The target is a BolA family transcriptional regulator from Rhodobacterales; the sequence used may be only one domain of it. The binder is a nanobody, a single antibody domain that grips mainly through its CDR loops. Every structure and every outcome described here was computed by a structure prediction model, and none was measured in the laboratory.

Target sequence: MQVRLIIQNKLEKVFKPHTLNVIDESYKHVGHIGYRPEGETHFRVEMKSTAFKGLNRLEMQRQVFKVLKNEMNNQIHALSLHLSE

Starting nanobody: QVQLQQSGGGLVQAGGSLRLSCAASGRTSSLKIVGWFRQAPGKEREFVGGIYLNKTSGTYADSVRGRFTISRDDAKATVYLQMNSLKPEDTAVYYCATSSEWLDLRYPESYSIWGQGTQVTVSS

The two are predicted to dock like this:
């Protein structure tokens, strides 16, 4: 299963978001064969969820990194988070 | 408690290279992330690059990608910023920072421990 889909499925299950976009930034930034960074290693997550109500940015990040701990230990080299309620 | 000591800055001509060092002391085994930030006079502190310490590759701001590389020597508890093809707009005070939590590398608030800063000046 693709890393992007693993991330998406885990975040949907835990946060039940209104909006969720999981973007492989390695792919999007280079777009072309020849100069690619490692595929499926750098992700951007945009997520809106009521699960974040009352949390500041740092607290929201902590919840997401807790859910994705296994992926951070394995496939993900960098994760950027754009989180809100 | 962890402390960070920076070194390696200075004056260099455009097109040149420098390597910055960020040496950690104290209980370093719990550290999870290292980030590099820079601040030019009158500007906000900006993200340069960072790395999760269980990984061999980092992520970088667009303005430095392809020119700057993070590496490390785990035996010395030291992280390096190799800066190649330097430009005058790279002139700034450079800071390293770390945390014992996995957090988004791009935000200063992710980091609890900061180095003292190292001046880098790139002349045209």
């Amino acid at each position: 299963m693709q890393v992007r889909l693993i991330i998406q499925n885990k975040l949907e299950k835990v946060f039940k978001p209104h909006t969720l976009n999981v973007i492989d930034e390695s792919y999007k930034h280079v777009g072309h064969i020849g100069y690619r960074p490692e595929g499926e290693t750098h992700f951007r997550v945009e997520m809106k969820s009521t699960a974040f109500k009352g949390l500041n940015r740092l607290e929201m990040q902590r919840q997401v990194f807790k859910v994705l701990k296994n992926e951070m230990n394995n496939q993900i080299h960098a994760l950027s988070l754009h989180l809100s309620e | 408690q962890v402390q960070l000591q920076q070194s390696g800055g200075g004056l260099v001509q455009a097109g040149g290279s420098l390597r910055l060092s960020c040496a950690a002391s104290g209980r370093t085994s719990s550290l999870k992330i290292v980030g590099w930030f820079r601040q030019a006079p009158g500007k906000e502190r900006e993200f340069v690059g960072g790395i999760y310490l269980n990984k061999t590759s980092g992520t970088y701001a667009d303005s430095v990608r392809g020119r700057f590389t993070i590496s490390r020597d785990d035996a010395k508890a030291t992280v390096y910023l190799q800066m190649n093809s330097l430009k005058p707009e790279d002139t700034a005070v450079y800071y390293c920072a770390t945390s014992s939590e996995w957090l988004d590398l791009r935000y200063p608030e992710s980091y609890s421990i900061w180095g003292q800063g190292t001046q880098v000046t790139v002349s045209s």

Residues are numbered sequentially along each chain as shown.

In its predicted pose, the starting nanobody used two loops. In CDR2, Tyr52 lay against the target's Phe65, Met72, His77 and Ala78 and hydrogen-bonded to the backbone of Leu79, while Lys55 reached the backbone of Met72, Asn74 and Ile76. In CDR3, Trp102 covered the target's Phe65, Leu103 met Leu58, and Asp104 bonded to the backbone of Leu81. Two acids of the binder, Glu101 and Glu109, formed salt bridges with the target's Arg62 and Arg57, and Tyr107 also rested on Arg57.

### Trial 1: proline in place of Gly58

This change fell in CDR2. Predicted affinity was retained, about level with the starting design, which remained the best so far. Gly58 had only skimmed the target's His42, and Pro58 made similarly slight contact with His29 and His32. Nearby, the binder's Ser57 exchanged a hydrogen bond with His77 for one with His42, and Ser110 gained one with Gln61. With so little contact at position 58 before or after, a small effect is unsurprising.

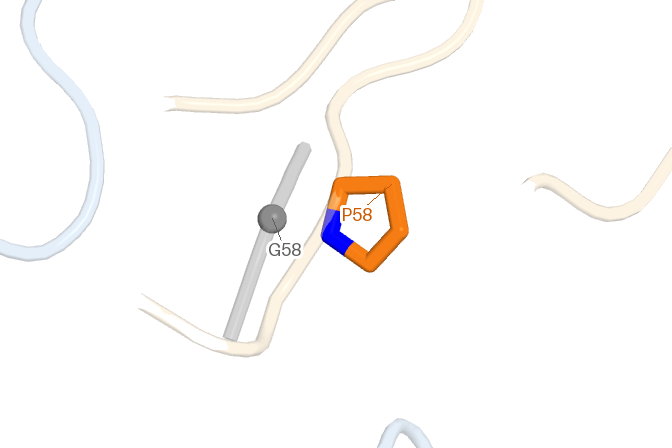
Close-up of proline (orange) in place of the binder's Gly58 (gray), with no target residue close enough to be drawn. Dashes in these pictures mark polar contacts in a single prediction; some don't hold up in repeat predictions, and the text doesn't count them.

### Trial 2: arginine in place of Tyr52

Tyr52 sat at the center of the CDR2 contact. The arginine variant's grip on the target was predicted to be looser than before, and the best design so far was kept. Tyr52 had covered four target side chains and bonded to the backbone of Leu79; Arg52 touched only Met72. The binder's Trp102 also lost its packing on Phe65. The likely reason is that a charged chain replaced an aromatic ring on a largely nonpolar patch.

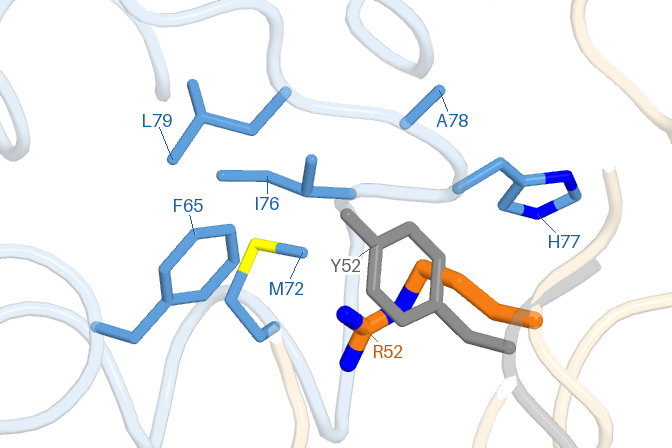
Close-up of arginine in place of the binder's Tyr52, with the target's Phe65, Met72, Ile76, His77, Ala78 and Leu79.

### Trial 3: leucine in place of Lys55, isoleucine in place of Tyr107, histidine in place of Glu109, threonine in place of Ser110

One change was in CDR2 and three were in CDR3. The complex with this variant was predicted to bind far less tightly than the best design so far, which stood. Before the changes, Lys55 had bonded to the target's backbone, Tyr107 had packed on Arg57, and Glu109 had paired with that same arginine; Ser110 had made only marginal contact. The variant's pose was too uncertain to show what replaced them. Losing polar and charged partners may have contributed, but the four changes cannot be separated here.

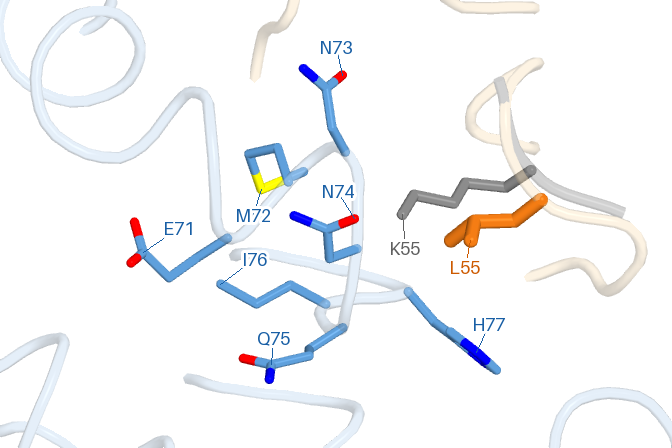
Close-up of leucine in place of the binder's Lys55, with the target's Glu71, Met72, Asn73, Asn74, Gln75, Ile76 and His77.

### Trial 4: proline in place of Asn54

This CDR2 change appeared, in the prediction, to improve binding to the target by a large margin, and the variant became the best design so far. Asn54 had hydrogen-bonded to the backbone of the target's Met72, whereas Pro54 held no lasting contact. The binder's Arg106 also lost its packing on Ser80. The contacts therefore do not explain the gain; they suggest only that the asparagine's hydrogen bond was dispensable.

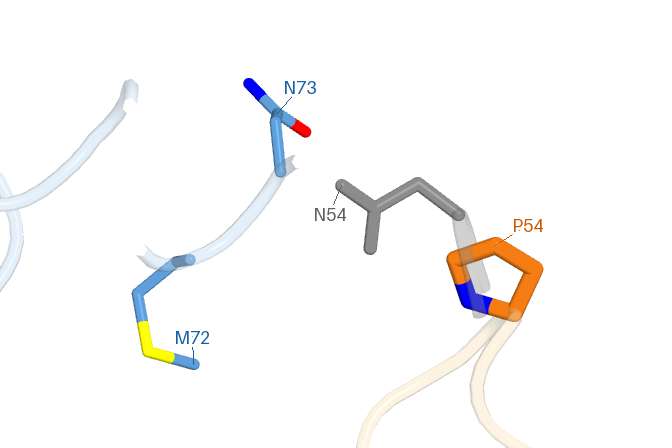
Close-up of proline in place of the binder's Asn54, with the target's Met72 and Asn73.

### Trial 5: arginine in place of Ser57

Ser57 lay in CDR2, beside a strand and loop of the target. For the arginine variant, the interface was predicted to bind worse, so the proline-54 design remained the best so far. Ser57 had shared a backbone-to-backbone hydrogen bond with Ile33, packed on Gly34 and bonded to His77. Arg57 instead lay against the target's Arg36, His42 and His77. Crowding two positive charges together, the binder's Arg57 and the target's Arg36, probably cost binding.

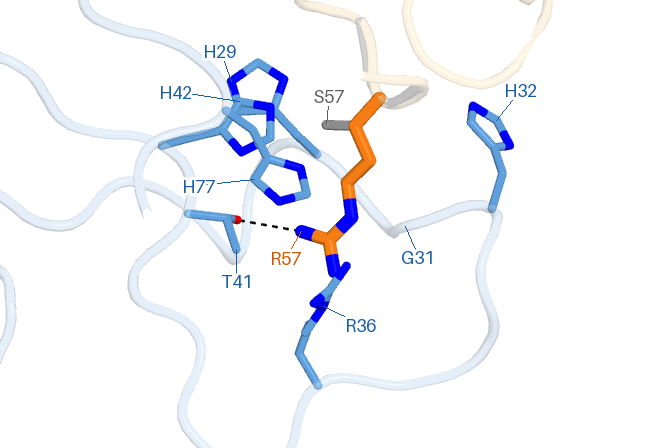
Close-up of arginine in place of the binder's Ser57, with the target's His29, Gly31, His32, Arg36, Thr41, His42 and His77.

### Trial 6: proline in place of Tyr52, aspartate in place of Lys55, glutamine in place of Ser57, tyrosine in place of Gly58

All four changes were in CDR2. As a result of them, predicted affinity decreased greatly, and the best design so far was unchanged. They removed Tyr52's aromatic packing and its bond to the backbone of Leu79, along with Lys55's bonds to the backbone of Asn74 and Ile76. Ser57 and Gly58 had also bonded to the target. No reliable new contacts could be read from the model. Loss of the Tyr52 ring is a plausible contributor, though not an isolated cause.

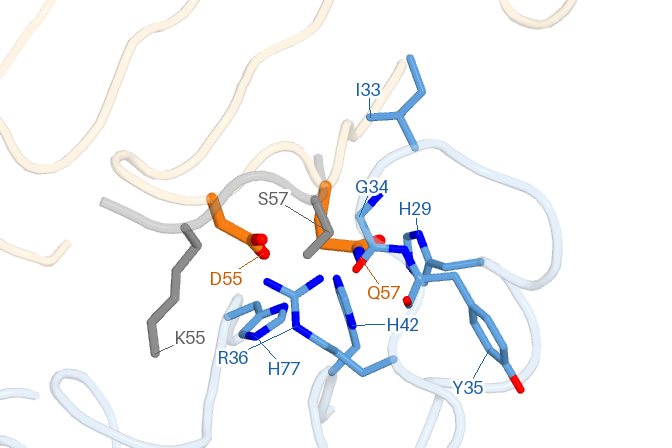
Close-up of glutamine in place of the binder's Ser57 and aspartate in place of Lys55, with the target's His29, Ile33, Gly34, Tyr35, Arg36, His42 and His77.

### Trial 7: isoleucine in place of Tyr107

This was a single change in CDR3. Predicted affinity was greatly diminished versus the best design so far, which was retained. Both Tyr107 and Ile107 packed on the target's Arg57, so the list of contacts barely distinguishes them. A reasonable inference is that an aromatic ring suits the positively charged arginine better than an aliphatic chain does.

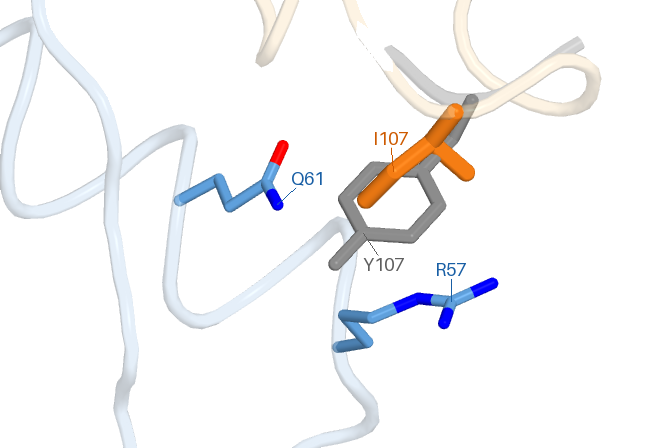
Close-up of isoleucine in place of the binder's Tyr107, with the target's Arg57 and Gln61.

### Trial 8: arginine in place of Tyr52, arginine in place of Ser57, serine in place of Trp102, arginine in place of Ser110

These changes spanned both loops. The variant's grip on the target was predicted to be far looser than before, and the best design so far stayed in place. Two large aromatic contacts were removed: Tyr52 had covered Phe65, Met72 and Ala78, and Trp102 had covered Phe65, Lys69, Met72 and Asn73. The new pose was unreliable. Losing both rings probably hurt, but the three added arginines may have hurt as well.

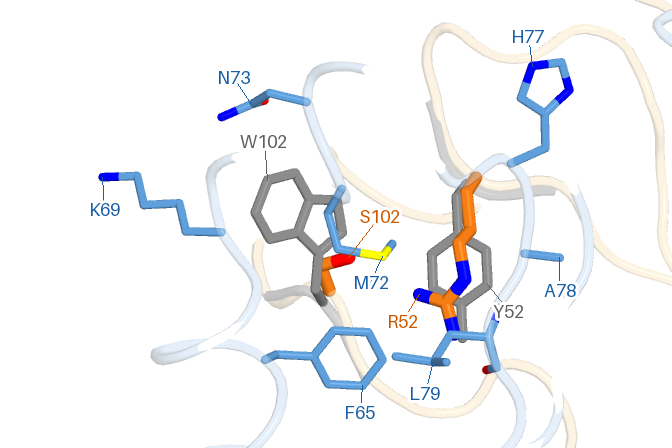
Close-up of arginine in place of the binder's Tyr52 and serine in place of Trp102, laid onto the earlier design's pose, with the target's Phe65, Lys69, Met72, Asn73, His77, Ala78 and Leu79.

### Trial 9: serine in place of Asp104

Asp104 sat in CDR3 against a target strand. The complex with the serine variant was predicted to bind far less tightly than the best design so far, which carried on. The binder's backbone at position 104 kept its hydrogen bond to Gln61, but the side chain's bond to the backbone of Leu81 disappeared, as did the packing on Ser80. Tyr107 gained contact with Gln61. Serine is shorter and uncharged, which probably explains the lost hold on the strand.

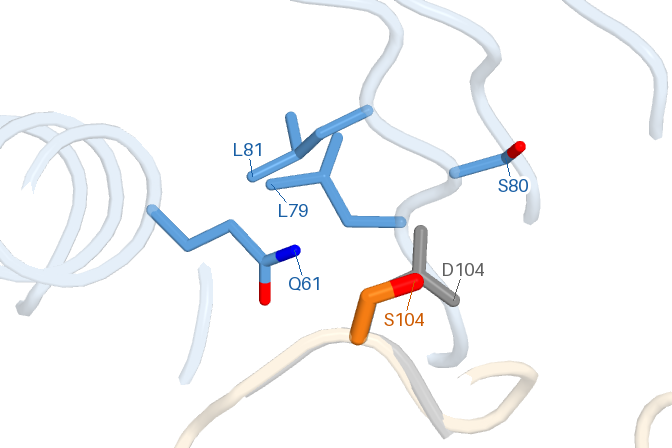
Close-up of serine in place of the binder's Asp104, with the target's Gln61, Leu79, Ser80 and Leu81.

### Trial 10: asparagine in place of Ser57, threonine in place of Leu103, arginine in place of Glu109, tryptophan in place of Ser110

One change was in CDR2 and three were in CDR3. Together they appeared, in the prediction, to impair binding to the target severely, and the best design so far was not replaced. Leu103 and Glu109 had both packed on the target's Leu58, Ser57 had bonded to Ile33 and His77, and Ser110 had hardly made contact. The new arrangement could not be trusted. Putting a positive charge at position 109, near the target's Arg57, may have been unfavorable, but no single change can be blamed.

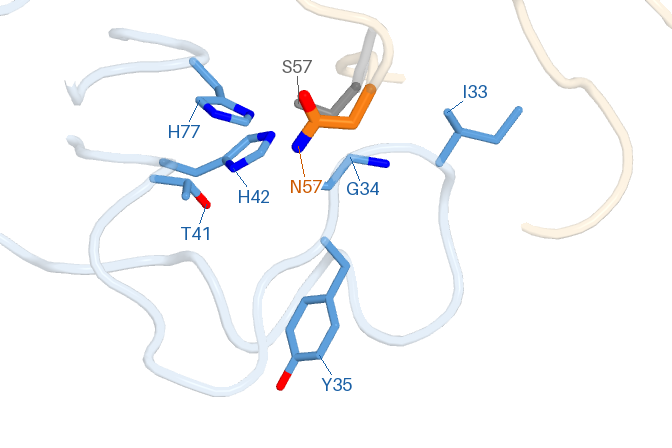
Close-up of asparagine in place of the binder's Ser57, laid onto the earlier design's pose, with the target's Ile33, Gly34, Tyr35, Thr41, His42 and His77.

### Trial 11: tryptophan in place of Tyr52

Here one aromatic residue replaced another in CDR2. For the tryptophan variant, the interface was predicted to bind much worse, leaving the best design so far unchanged. Trp52 kept the packing on Phe65, Met72 and Ala78 and added Ile76, His77 and Leu79, but lost tyrosine's hydrogen bond to the backbone of Leu79. The binder's Trp102 also let go of Lys69. The extra packing apparently did not make up for the missing bond.

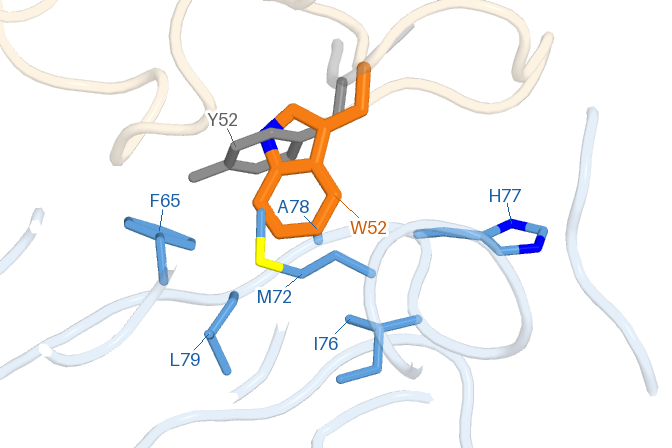
Close-up of tryptophan in place of the binder's Tyr52, with the target's Phe65, Met72, Ile76, His77, Ala78 and Leu79.

### Trial 12: lysine in place of Trp102

Trp102 was the broad aromatic contact of CDR3. As a result of this change, predicted affinity decreased greatly, and the best design so far held its place. The tryptophan had packed on the target's Phe65, Lys69, Met72 and Asn73; Lys102 kept only a hydrogen bond to Asn73. Tyr52 and Lys55 each lost a backbone bond, while Tyr52, Thr59 and Leu103 gained some packing. Lysine probably could not replace the wide nonpolar surface of the tryptophan.

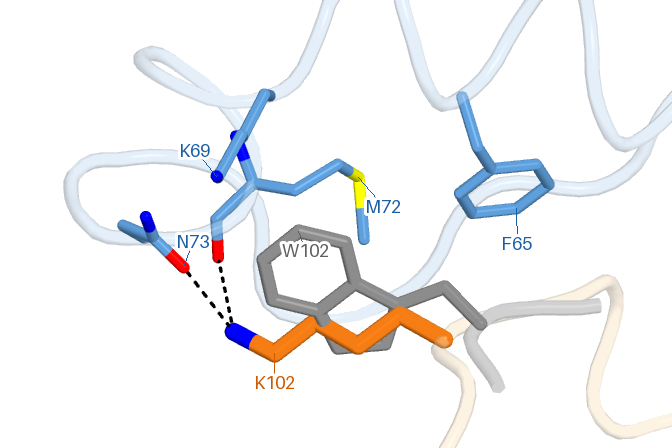
Close-up of lysine in place of the binder's Trp102, with the target's Phe65, Lys69, Met72 and Asn73.

### Trial 13: isoleucine in place of Thr56

Thr56 lay at the margin of the CDR2 contact. Predicted affinity was retained at about the level of the best design so far, which was not replaced. Thr56 had come only loosely near the target's Ile33 and Gly34, and Ile56 packed on Ile33. This one added nonpolar contact seems to have counted for little.

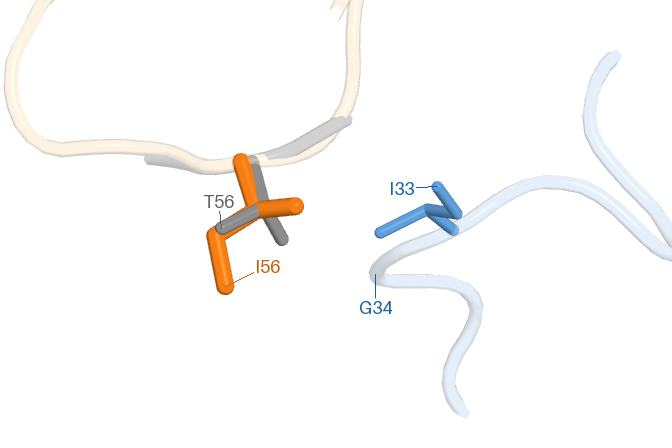
Close-up of isoleucine in place of the binder's Thr56, with the target's Ile33 and Gly34.

### Trial 14: phenylalanine in place of Leu103

This CDR3 change faced a target helix. The phenylalanine variant's grip on the target was predicted to be tighter than before, and it became the best design so far. Leu103 had packed on Leu58 alone; Phe103 packed on both Leu58 and Arg62. The larger aromatic side chain probably helped by covering more of the helix.

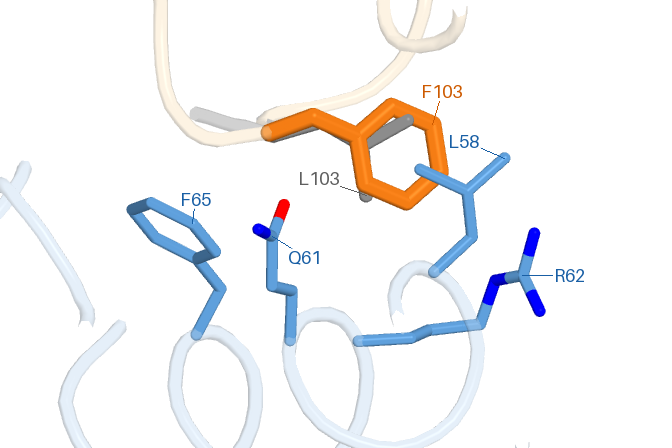
Close-up of phenylalanine in place of the binder's Leu103, with the target's Leu58, Gln61, Arg62 and Phe65.

### Trial 15: proline in place of Ser57, leucine in place of Phe103, glutamate in place of Arg106, aspartate in place of Glu109

This set reversed the previous change and added three others. The complex was predicted to bind less tightly than the best design so far, which was kept. Leu103 lost the contact with Arg62, and Pro57 packed on His77 without the former hydrogen bond. Glu106 had no lasting contact, where Arg106 had made only faint ones. Asp109 kept the salt bridge with Arg57 but not the packing on Leu58. The smaller side chain at position 103 is a likely contributor, though the changes came together.

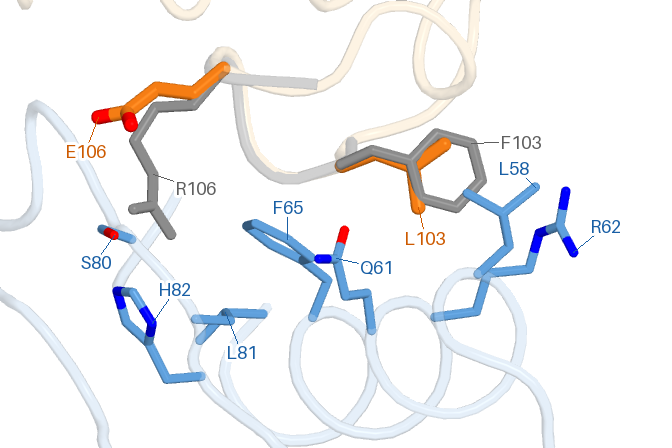
Close-up of leucine in place of the binder's Phe103 and glutamate in place of Arg106, with the target's Leu58, Gln61, Arg62, Phe65, Ser80, Leu81 and His82.

### Trial 16: arginine in place of Ser57, proline in place of Gly58, tyrosine in place of Thr59, alanine in place of Ser110

Three neighboring CDR2 changes were joined by one in CDR3. Together they appeared, in the prediction, to improve binding to the target, and the variant became the best design so far. Arg57 formed a salt bridge with the target's Glu38 and packed on Glu38, Thr41 and His77. Tyr59 extended Thr59's contact with His29 to Ala78 and Ser80, and the binder's Tyr60 also engaged His29. Pro58 kept its backbone bond to His42, Ala110 remained marginal, and Trp102 lost Asn73. The new charge pairing and wider packing probably helped, but credit cannot be divided among the four.

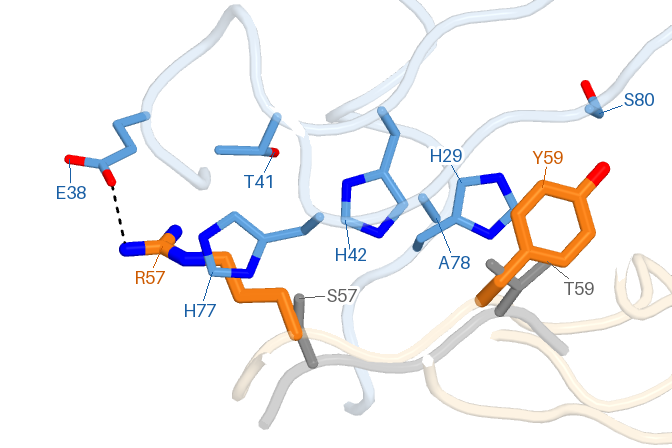
Close-up of arginine in place of the binder's Ser57 and tyrosine in place of Thr59, with the target's His29, Glu38, Thr41, His42, His77, Ala78 and Ser80.

### Trial 17: arginine in place of Lys55

This CDR2 change preserved the positive charge. For the arginine variant, the interface was predicted to bind no differently, to within a small margin, and the best design so far remained. Lys55 had bonded to the backbone of Met72, Asn74 and Ile76; Arg55 bonded to that of Asn73, Asn74 and Ile76, and also to His77. Similar charge and similar bonding plausibly account for the similar result.

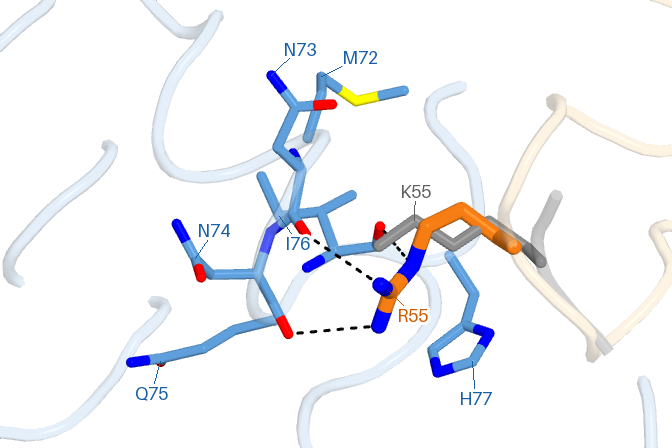
Close-up of arginine in place of the binder's Lys55, with the target's Met72, Asn73, Asn74, Gln75, Ile76 and His77.

### The final design and what this target wants

The best design overall was the one from Trial 16, predicted to bind far better than the starting nanobody.

Final nanobody: QVQLQQSGGGLVQAGGSLRLSCAASGRTSSLKIVGWFRQAPGKEREFVGGIYLPKTRPYYADSVRGRFTISRDDAKATVYLQMNSLKPEDTAVYYCATSSEWFDLRYPEAYSIWGQGTQVTVSS

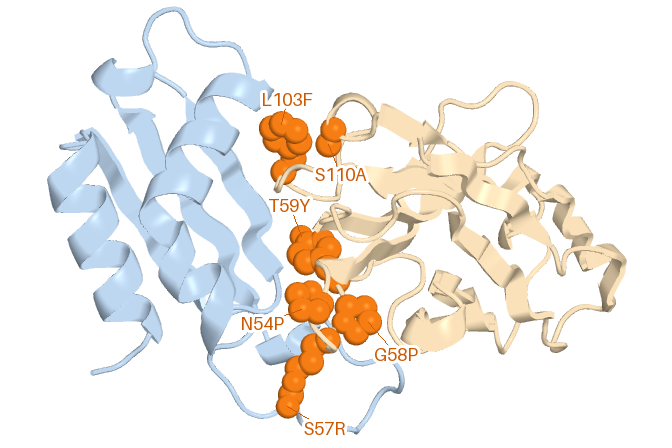
The whole final complex, with the target in pale blue, the binder in pale orange, and the side chains that differ from the start as orange spheres.

The predictions favor a binder that covers the target's nonpolar patch around Phe65, Met72 and Ala78 with aromatic residues while also bonding to exposed backbone. Tyrosine at position 52 did both; arginine and tryptophan each did worse there alone. Tryptophan at 102 supplied broad packing that lysine could not. At 103, phenylalanine was favored over leucine, reaching both Leu58 and Arg62.

Charge should match its surroundings. Aspartate at 104 held the backbone of Leu81, and serine there was much worse. Tyrosine at 107 suited Arg57 better than isoleucine did. An acid at 109 can pair with Arg57, although its replacements were tried only in groups. Glu101's salt bridge with Arg62 was never tested by a change. At 55, lysine and arginine were nearly equal, so a long, positively charged chain seems suitable; leucine and aspartate appeared only in unsuccessful groups.

The rest of CDR2 calls for more caution. Proline at 54 was strongly favored for reasons the contacts do not show. Arginine at 57 was unfavorable alone, near Arg36, but belonged to a favorable group in which it paired with Glu38; its value seems to depend on its neighbors. Proline at 58 was neutral alone, and tyrosine at 59 was tried only in that favorable group. Position 56 tolerated isoleucine without clear benefit.

What the predictions advise against is stripping the aromatic residues from 52, 102 or 107, giving up the aspartate at 104, or assuming that more packing can replace a lost hydrogen bond.